User: How can a small helical binder grip a site that mixes greasy strand residues with polar, charged loops? It must cover the first without stranding the hydrogen-bonding groups of the second. My target is a JAB domain-containing protein from Alphaproteobacteria, and the binder has 67 residues.

Target: MSDHGDLAFRSLDDRFNVVISNSALQAMIDECAQAGRKETGGILIGSIDPSGDTAVVIEATPKPKGSGFGLFWFKRSPTGLKQLLAERWNKGQHYLGEWHFHPGGSPEPSGSDYHTMEKIAADQRYQAHEPILIIMGGKPPERWQVSVTVMPIGESPHRLVTME

Starting binder: RFKETLLQALKAQAKIITDFPTKEEREELKRILDLADKGKAEEATEEETAKAQELVQKYMKIYLASQ

Here is the predicted structure of the unmutated complex.
Amino acid sequence: MSDHGDLAFRSLDDRFNVVISNSALQAMIDECAQAGRKETGGILIGSIDPSGDTAVVIEATPKPKGSGFGLFWFKRSPTGLKQLLAERWNKGQHYLGEWHFHPGGSPEPSGSDYHTMEKIAADQRYQAHEPILIIMGGKPPERWQVSVTVMPIGESPHRLVTME
Amino acid sequence: RFKETLLQALKAQAKIITDFPTKEEREELKRILDLADKGKAEEATEEETAKAQELVQKYMKIYLASQ
Repeated sequence: MSDHGDLAFRSLDDRFNVVISNSALQAMIDECAQAGRKETGGILIGSIDPSGDTAVVIEATPKPKGSGFGLFWFKRSPTGLKQLLAERWNKGQHYLGEWHFHPGGSPEPSGSDYHTMEKIAADQRYQAHEPILIIMGGKPPERWQVSVTVMPIGESPHRLVTME
Repeated sequence: RFKETLLQALKAQAKIITDFPTKEEREELKRILDLADKGKAEEATEEETAKAQELVQKYMKIYLASQ
């Protein structure tokens, strides 16, 4: 049984708290293990409490069927994303950001990852002005690390630290 | 805070539920959710935000059931 529990992260200034649910974490681990040496990724779906302090990542989608290149599938399948999000709205859940896998590598975002997330923050179609980026590195399921970064529009990235 | 993202997500959902809320509820939703467009998302109190979230969830359930 691969139960890791929820993982919690906070920004150093306490403005952003992110909780990765066990189900979302396990989904990313499973997708990365299936991908092996290939990059993969998807979107993050969940909820934000009314104070705005905490986002809970409830779901991390796998790579969409029939998708071409690119880890940010949102640009490639806007109709499929629309249907998915509508189904989640019934549960009070919505788009939170993106995740992807650095096979055998560091969980640190690349310059191109930052650039892409800046575009997402500024793009009205995503409706996420503080999008979350989760990167899994290493070699799941045996050994993995995650990073969590929040990218508020108009600000430098906030790399979150684990909460113990 | 994730307040801007939350209000924008609720605003997108509010467009879906259209005229299902009462006129008074629609006016309250608009007042609260327009704060995000004005760069004033942090001016929405936790209570106002929770009310907006509650209203959207209530009518989204009704809307989806009507399809």

Reply: All structures and binding effects here are computed, not measured, and may be mistaken. The binder's opening loop places F2 among the target's strand residues. Its first helix runs past the target's Q127–E130 loop, H94 and W89, while its third meets the target's P50, W89 and N90. Each variant is compared with the incumbent, the best design so far.

User: Does R1K reduce the binder's predicted affinity?

Reply: Yes, it reduces it. Like arginine, lysine forms a salt bridge with the target's D53, touches G52 and makes a backbone hydrogen bond with R15. Elsewhere, binder Q8 loses contact with target H129. Arginine's broader charged group may suit D53 better, though the contacts show no such difference.

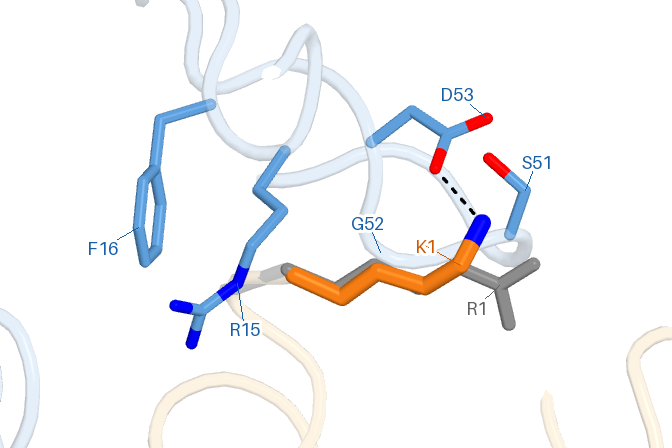
R1K near target R15, G52 and D53, with the old side chain gray, the new one orange and target residues blue. These views use one predicted model apiece and draw its polar contacts as dashes; the text goes by what most predictions agree on, which may be fewer bonds.

User: Would F2Y/Q57N be worth keeping?

Reply: No, predicted binding declines sharply, and the variant has no reliable placement on the target. Binder F2 nestles among the target's F16, V18, I48, A55, I132 and V150, a greasy pocket that may not accommodate tyrosine's hydroxyl. But the shorter N57 could also miss Q57's hydrogen bond to the backbone of target N90.

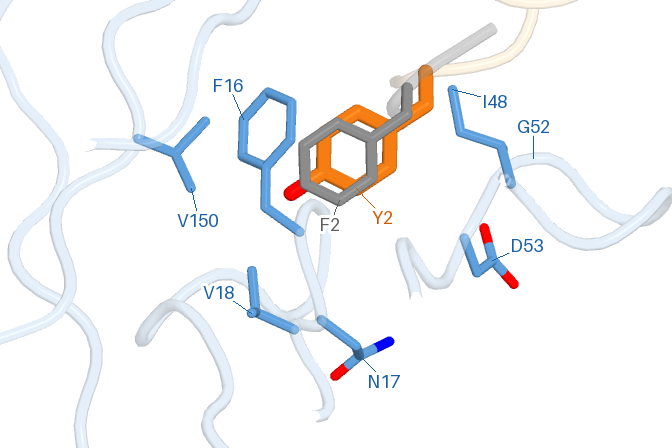
F2Y with target F16, V18, I48 and V150.

User: Is binding preserved with F2H/I16L?

Reply: No, it is predicted to fall steeply, and how this variant would dock is uncertain. Histidine offers a smaller, polar ring to the target's hydrophobic pocket, plausibly a poor exchange. The binder's I16, which rests against target W89, changes too, so the effects cannot be separated.

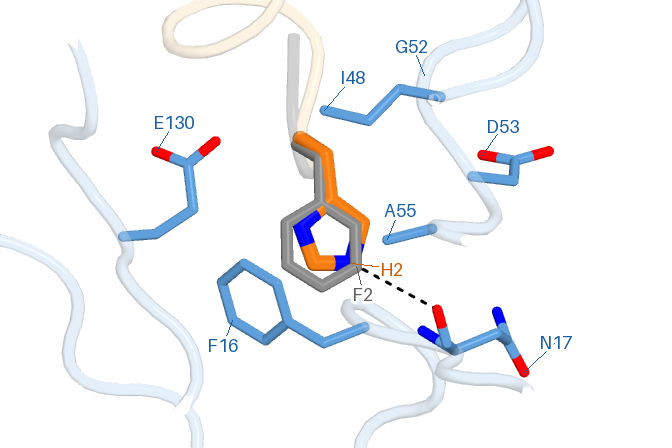
F2H with target F16, I48, A55 and E130.

User: How does E4S fare against the incumbent?

Reply: It fares better in the predictions and becomes the incumbent. Serine keeps both the contact and the hydrogen bond that glutamate makes with target H129. The gain may come from removing a negative charge near target E130, or from making that bond with a less flexible side chain.

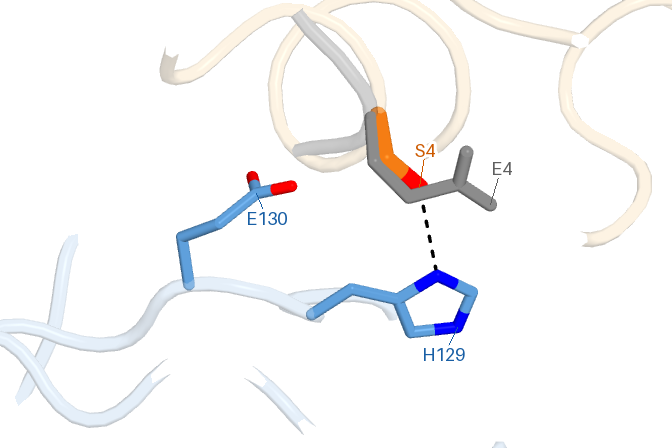
E4S with target H129 and E130.

User: Would F2V/Q13M bind less well than the incumbent?

Reply: Yes, far less well by prediction, with no dependable bound arrangement. Valine is hydrophobic but probably too short to fill the space of the binder's F2 ring. Q13M also alters a side chain lying against target W89, and its share is unknown.

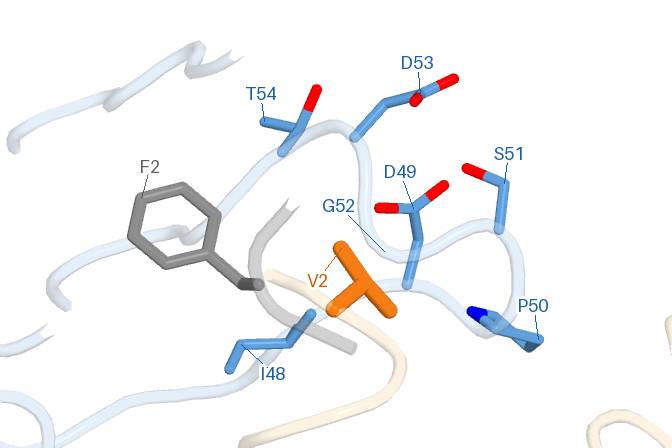
F2V, laid onto the earlier design's pose, with target I48, G52 and T54.

User: Is K3L/T49R better, worse or the same?

Reply: Much worse, as modelled. Binder K3 contacts target S51, whereas leucine only grazes E130. Binder T49 sits against target P50, whereas arginine finds no lasting partner. Despite some new contacts nearby, binder F2 loses target V18 and binder S4 loses its hydrogen bond to H129, suggesting that the binder's front end shifts.

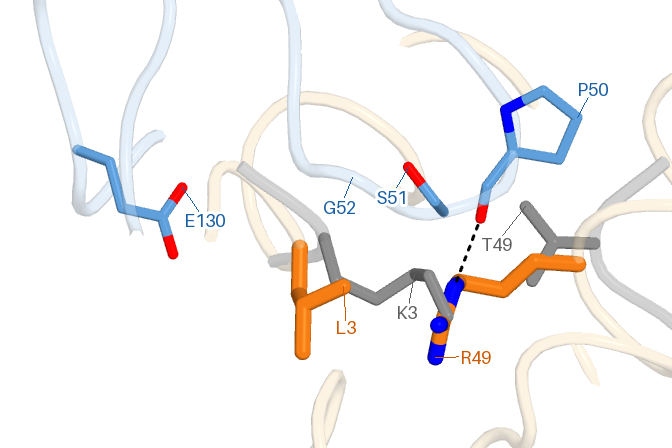
K3L/T49R with target P50, S51, G52 and E130.

User: Does K3Q/Q57K lower the expected affinity?

Reply: Yes, greatly. Glutamine at binder position 3 only skims the target's S51, G52 and E130. Binder Q57 just brushes target K91 and G92 in the incumbent, and lysine loses even that, perhaps repelled by K91. Binder S4 trades its hydrogen bond to H129 for a backbone bond to E130, while binder I16 and T49 slip off target W89 and P50, respectively.

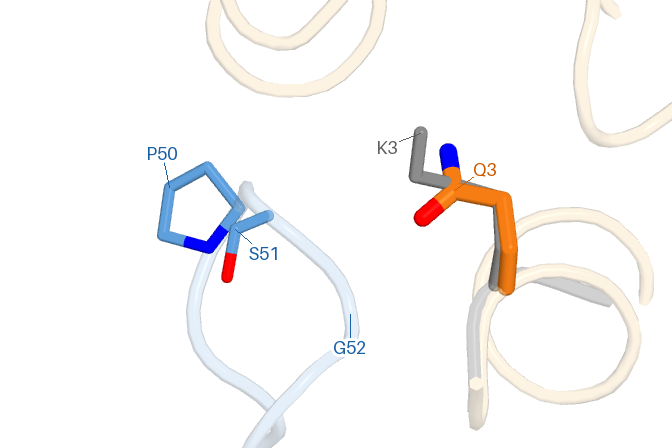
K3Q with target P50, S51 and G52.

User: If Q8R/A9T were adopted, would it be worth keeping?

Reply: Yes, computed binding improves, and both swaps join E4S in the incumbent. Arginine keeps glutamine's contacts with target Q127 and H129 and adds a hydrogen bond to H129. Threonine, like alanine, lies against target H94. A long hydrogen-bond donor seems suited to this polar loop, but neither swap can be credited alone.

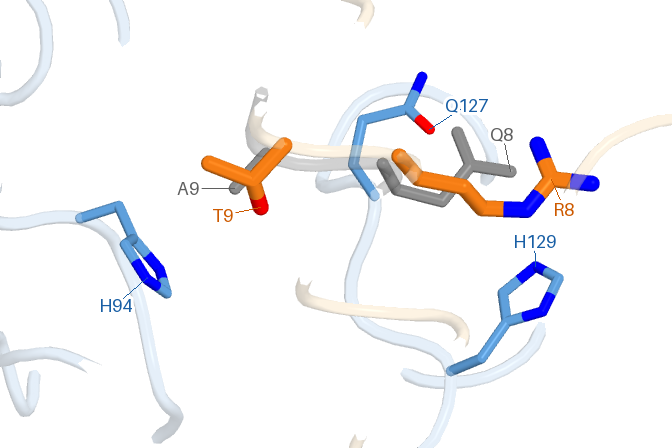
Q8R/A9T with target H94, Q127 and H129.

User: Does binding hold up with S4L/T5S?

Reply: No, the prediction is weaker. Leucine still touches target H129 but cannot hydrogen-bond through its side chain. Serine keeps T5's hydrogen bonds to target H129 and E130 but, lacking the methyl group, loses contact with I48 and A128. New hydrogen bonds, from the binder's L4 backbone to target E130 and from binder T9 to the Q127 backbone, apparently do not compensate.

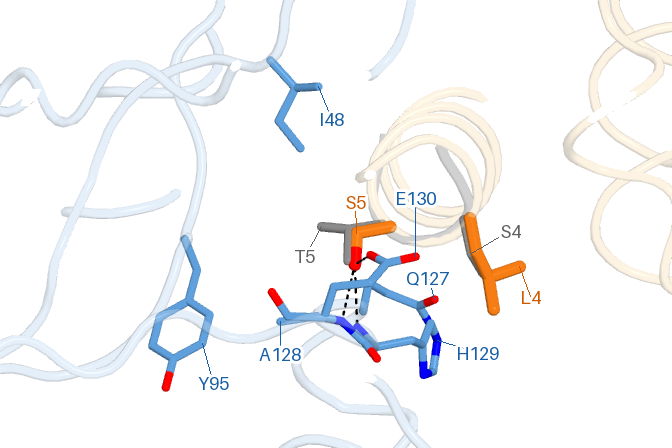
S4L/T5S with target I48, A128, H129 and E130.

User: How does F2A fare?

Reply: Far worse in the predictions, with no trustworthy docking. This swap isolates the binder's phenyl ring: alanine can still offer a backbone hydrogen bond to target G52 but cannot fill the pocket. Together with the tyrosine, histidine and valine variants, it suggests an anchor that must be both large and nonpolar.

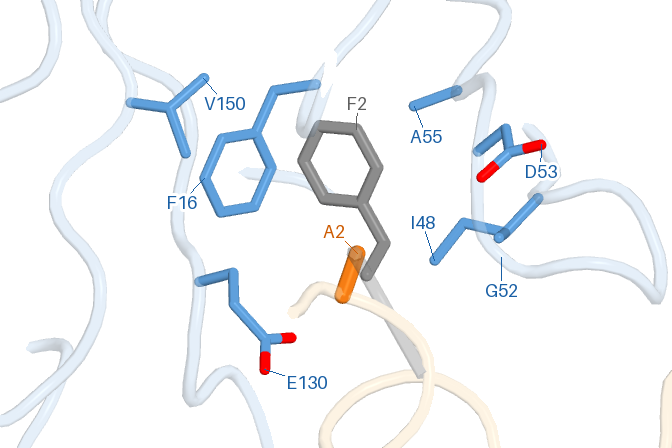
F2A, laid onto the earlier design's pose, with target F16, I48, A55 and V150.

User: Would K3F bind less well than the incumbent?

Reply: Yes, it is expected to bind much less well. In this incumbent, binder K3 only brushes the target's P50–G52 loop and E130, and phenylalanine is similarly peripheral. Binder S4 and L6 even gain contacts, so contacts do not explain the drop. Leucine, glutamine and phenylalanine all remove a positive charge near target E130, which may matter.

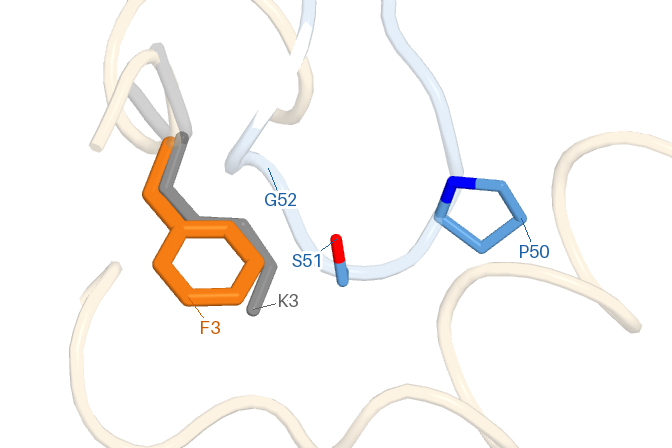
K3F with target P50, S51 and G52.

User: Is A50I better, worse or the same?

Reply: Worse, by prediction. Either side chain on the binder's third helix touches target P50, so the extra bulk gains no new partner. Isoleucine may crowd the proline, and its branched side chain suits a helix less well than alanine does.

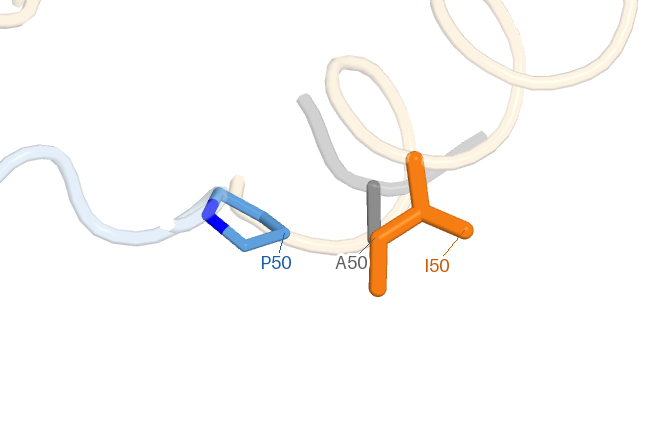
A50I with target P50.

User: Does K3R/E54K reduce predicted affinity?

Reply: Yes, it does. Arginine makes the same glancing contacts as binder K3, and binder position 54 has no steady target contact with either residue. Binder R8 gains a hydrogen bond to target Q127, so the contacts leave the loss unexplained. The drop is smaller than in variants with an uncharged position 3, consistent with charge helping there, though E54K clouds the comparison.

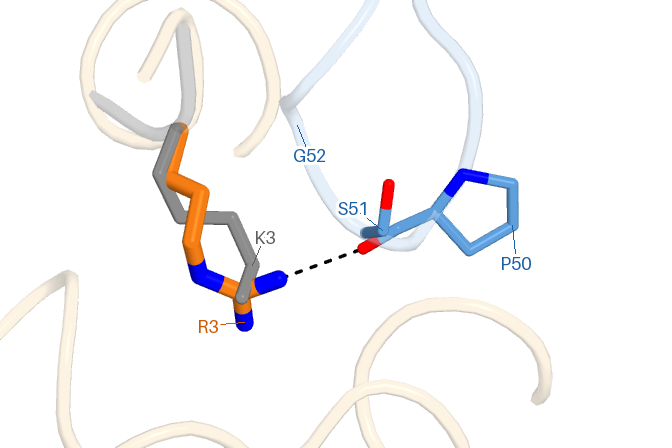
K3R with target P50, S51 and G52.

User: Would L6M be worth adopting?

Reply: No, modelled binding declines. Methionine keeps leucine's contact with target I48 and also reaches P50, while binder T49 gains a hydrogen bond to the P50 backbone. Added contacts need not mean a better fit: leucine's less flexible shape may simply sit better against I48.

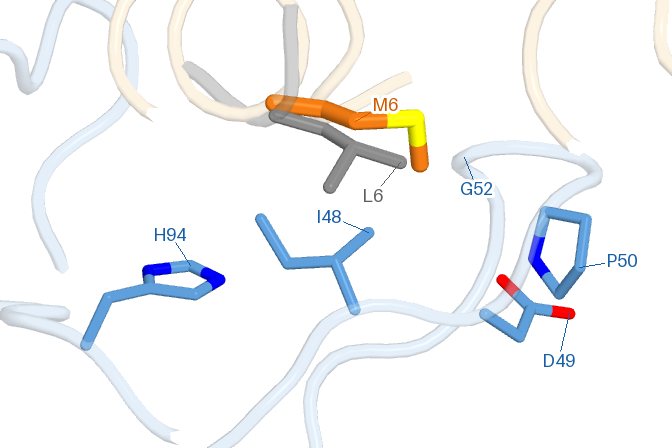
L6M with target I48, P50 and H94.

User: Is binding preserved with I16E/K30F?

Reply: Preserved and improved, according to the predictions, so both swaps enter the incumbent. Binder I16 rests against target W89, which glutamate only grazes. Position 30, on the binder's second helix, has no steady target contact before or after. Binder R8 gains a hydrogen bond to target Q127, but that also appears with K3R/E54K, so the contacts offer no clear explanation.

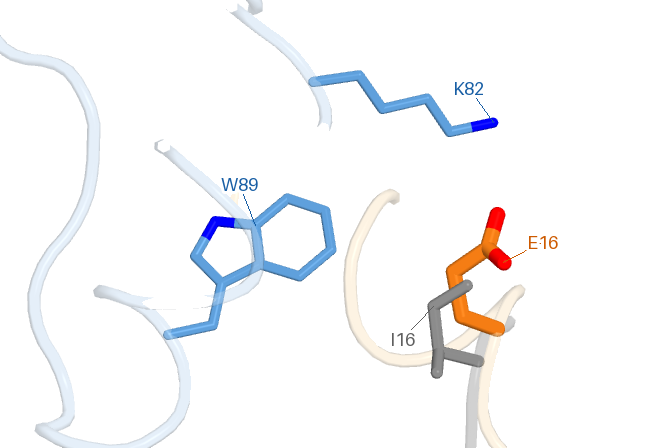
I16E with target K82 and W89.

User: How does R8K/T49G compare with the incumbent?

Reply: It fares much worse in the calculations. Lysine still lies along target Q127 and H129 but loses arginine's hydrogen bonds to both. Glycine all but gives up binder T49's contact with target P50 and may loosen the third helix. Either change could contribute, and small gains at binder L6 and T9 do not rescue the variant.

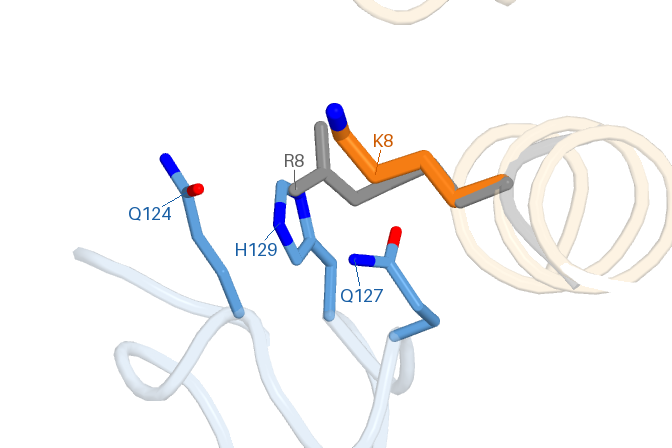
R8K with target Q124, Q127 and H129.

User: Would T5S/R8K bind less well?

Reply: Yes, far less well, as predicted. Binder S5 again keeps its hydrogen bonds but loses contact with target I48 and A128, while K8 again lacks the bonds to Q127 and H129. Neither swap is tested alone, but the pattern suggests that threonine's methyl and arginine's branched donor group do work that their close relatives cannot.

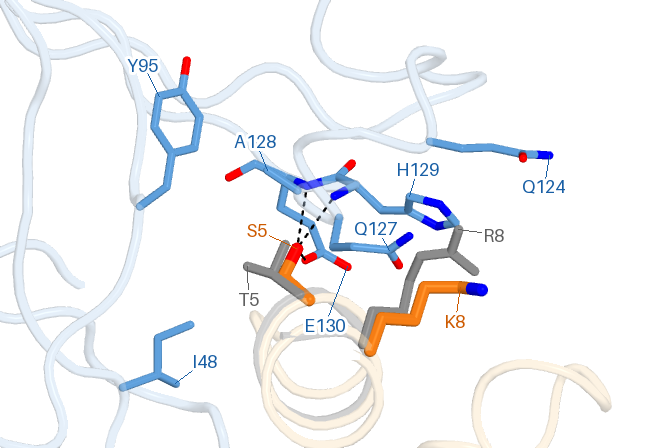
T5S/R8K with target I48, Q127, A128, H129 and E130.

User: Is R26Y/K38V better, worse or the same?

Reply: Worse in the predictions. Both positions lie on the binder's second helix and make no steady target contact either way, so the interface does not explain it. Losing these positive charges might affect the binder's own fold or its long-range electrostatics.

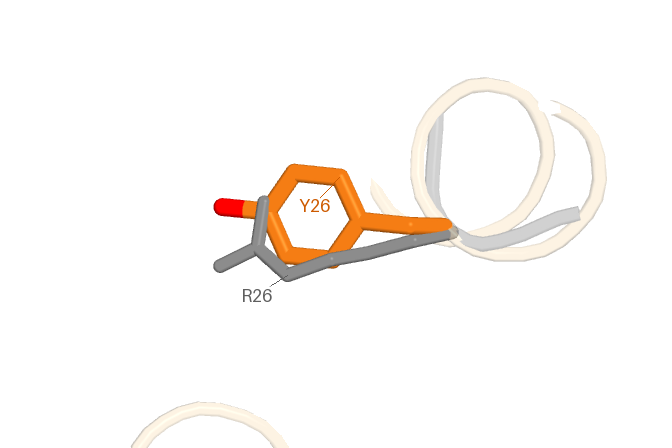
R26Y, with no target residue close enough to be drawn.

User: Which design is best overall?

Reply: The one carrying E4S/Q8R/A9T/I16E/K30F. It is predicted to bind far better than the starting design, and its interface is modelled with confidence.

Final binder: RFKSTLLRTLKAQAKEITDFPTKEEREELFRILDLADKGKAEEATEEETAKAQELVQKYMKIYLASQ

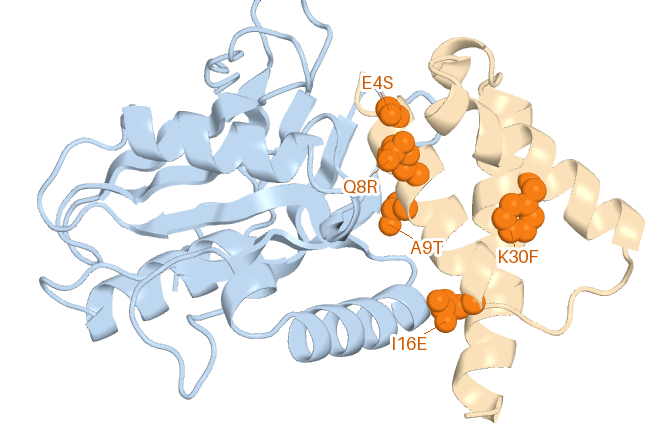
The final complex, with the target pale blue, the binder pale orange and side chains that differ from the start as orange spheres.

User: What does this target want from a binder?

Reply: Above all, the predictions favor phenylalanine at binder position 2, filling the pocket around target F16, V18, I48 and V150. Around it, they favor arginine at 1 beside target D53, lysine at 3 despite its light contact, and leucine at 6 against target I48.

For the target's Q127–E130 loop, they favor well-placed hydrogen bonds: a small serine at binder position 4 and, on evidence from paired swaps, threonine at 5 and arginine at 8. Binder T9 covers target H94, while Q13, M60, K61 and L64 meet target W89 and N90, though their separate contributions are unknown. Target P50 appears to prefer compact neighbors such as the binder's T49 and A50.

The predictions disfavor shrinking the anchor or making it polar, removing the charge at binder position 3, and adding bulk at 50. They also caution against assuming that a conservative swap is harmless, or that an extra contact is a gain.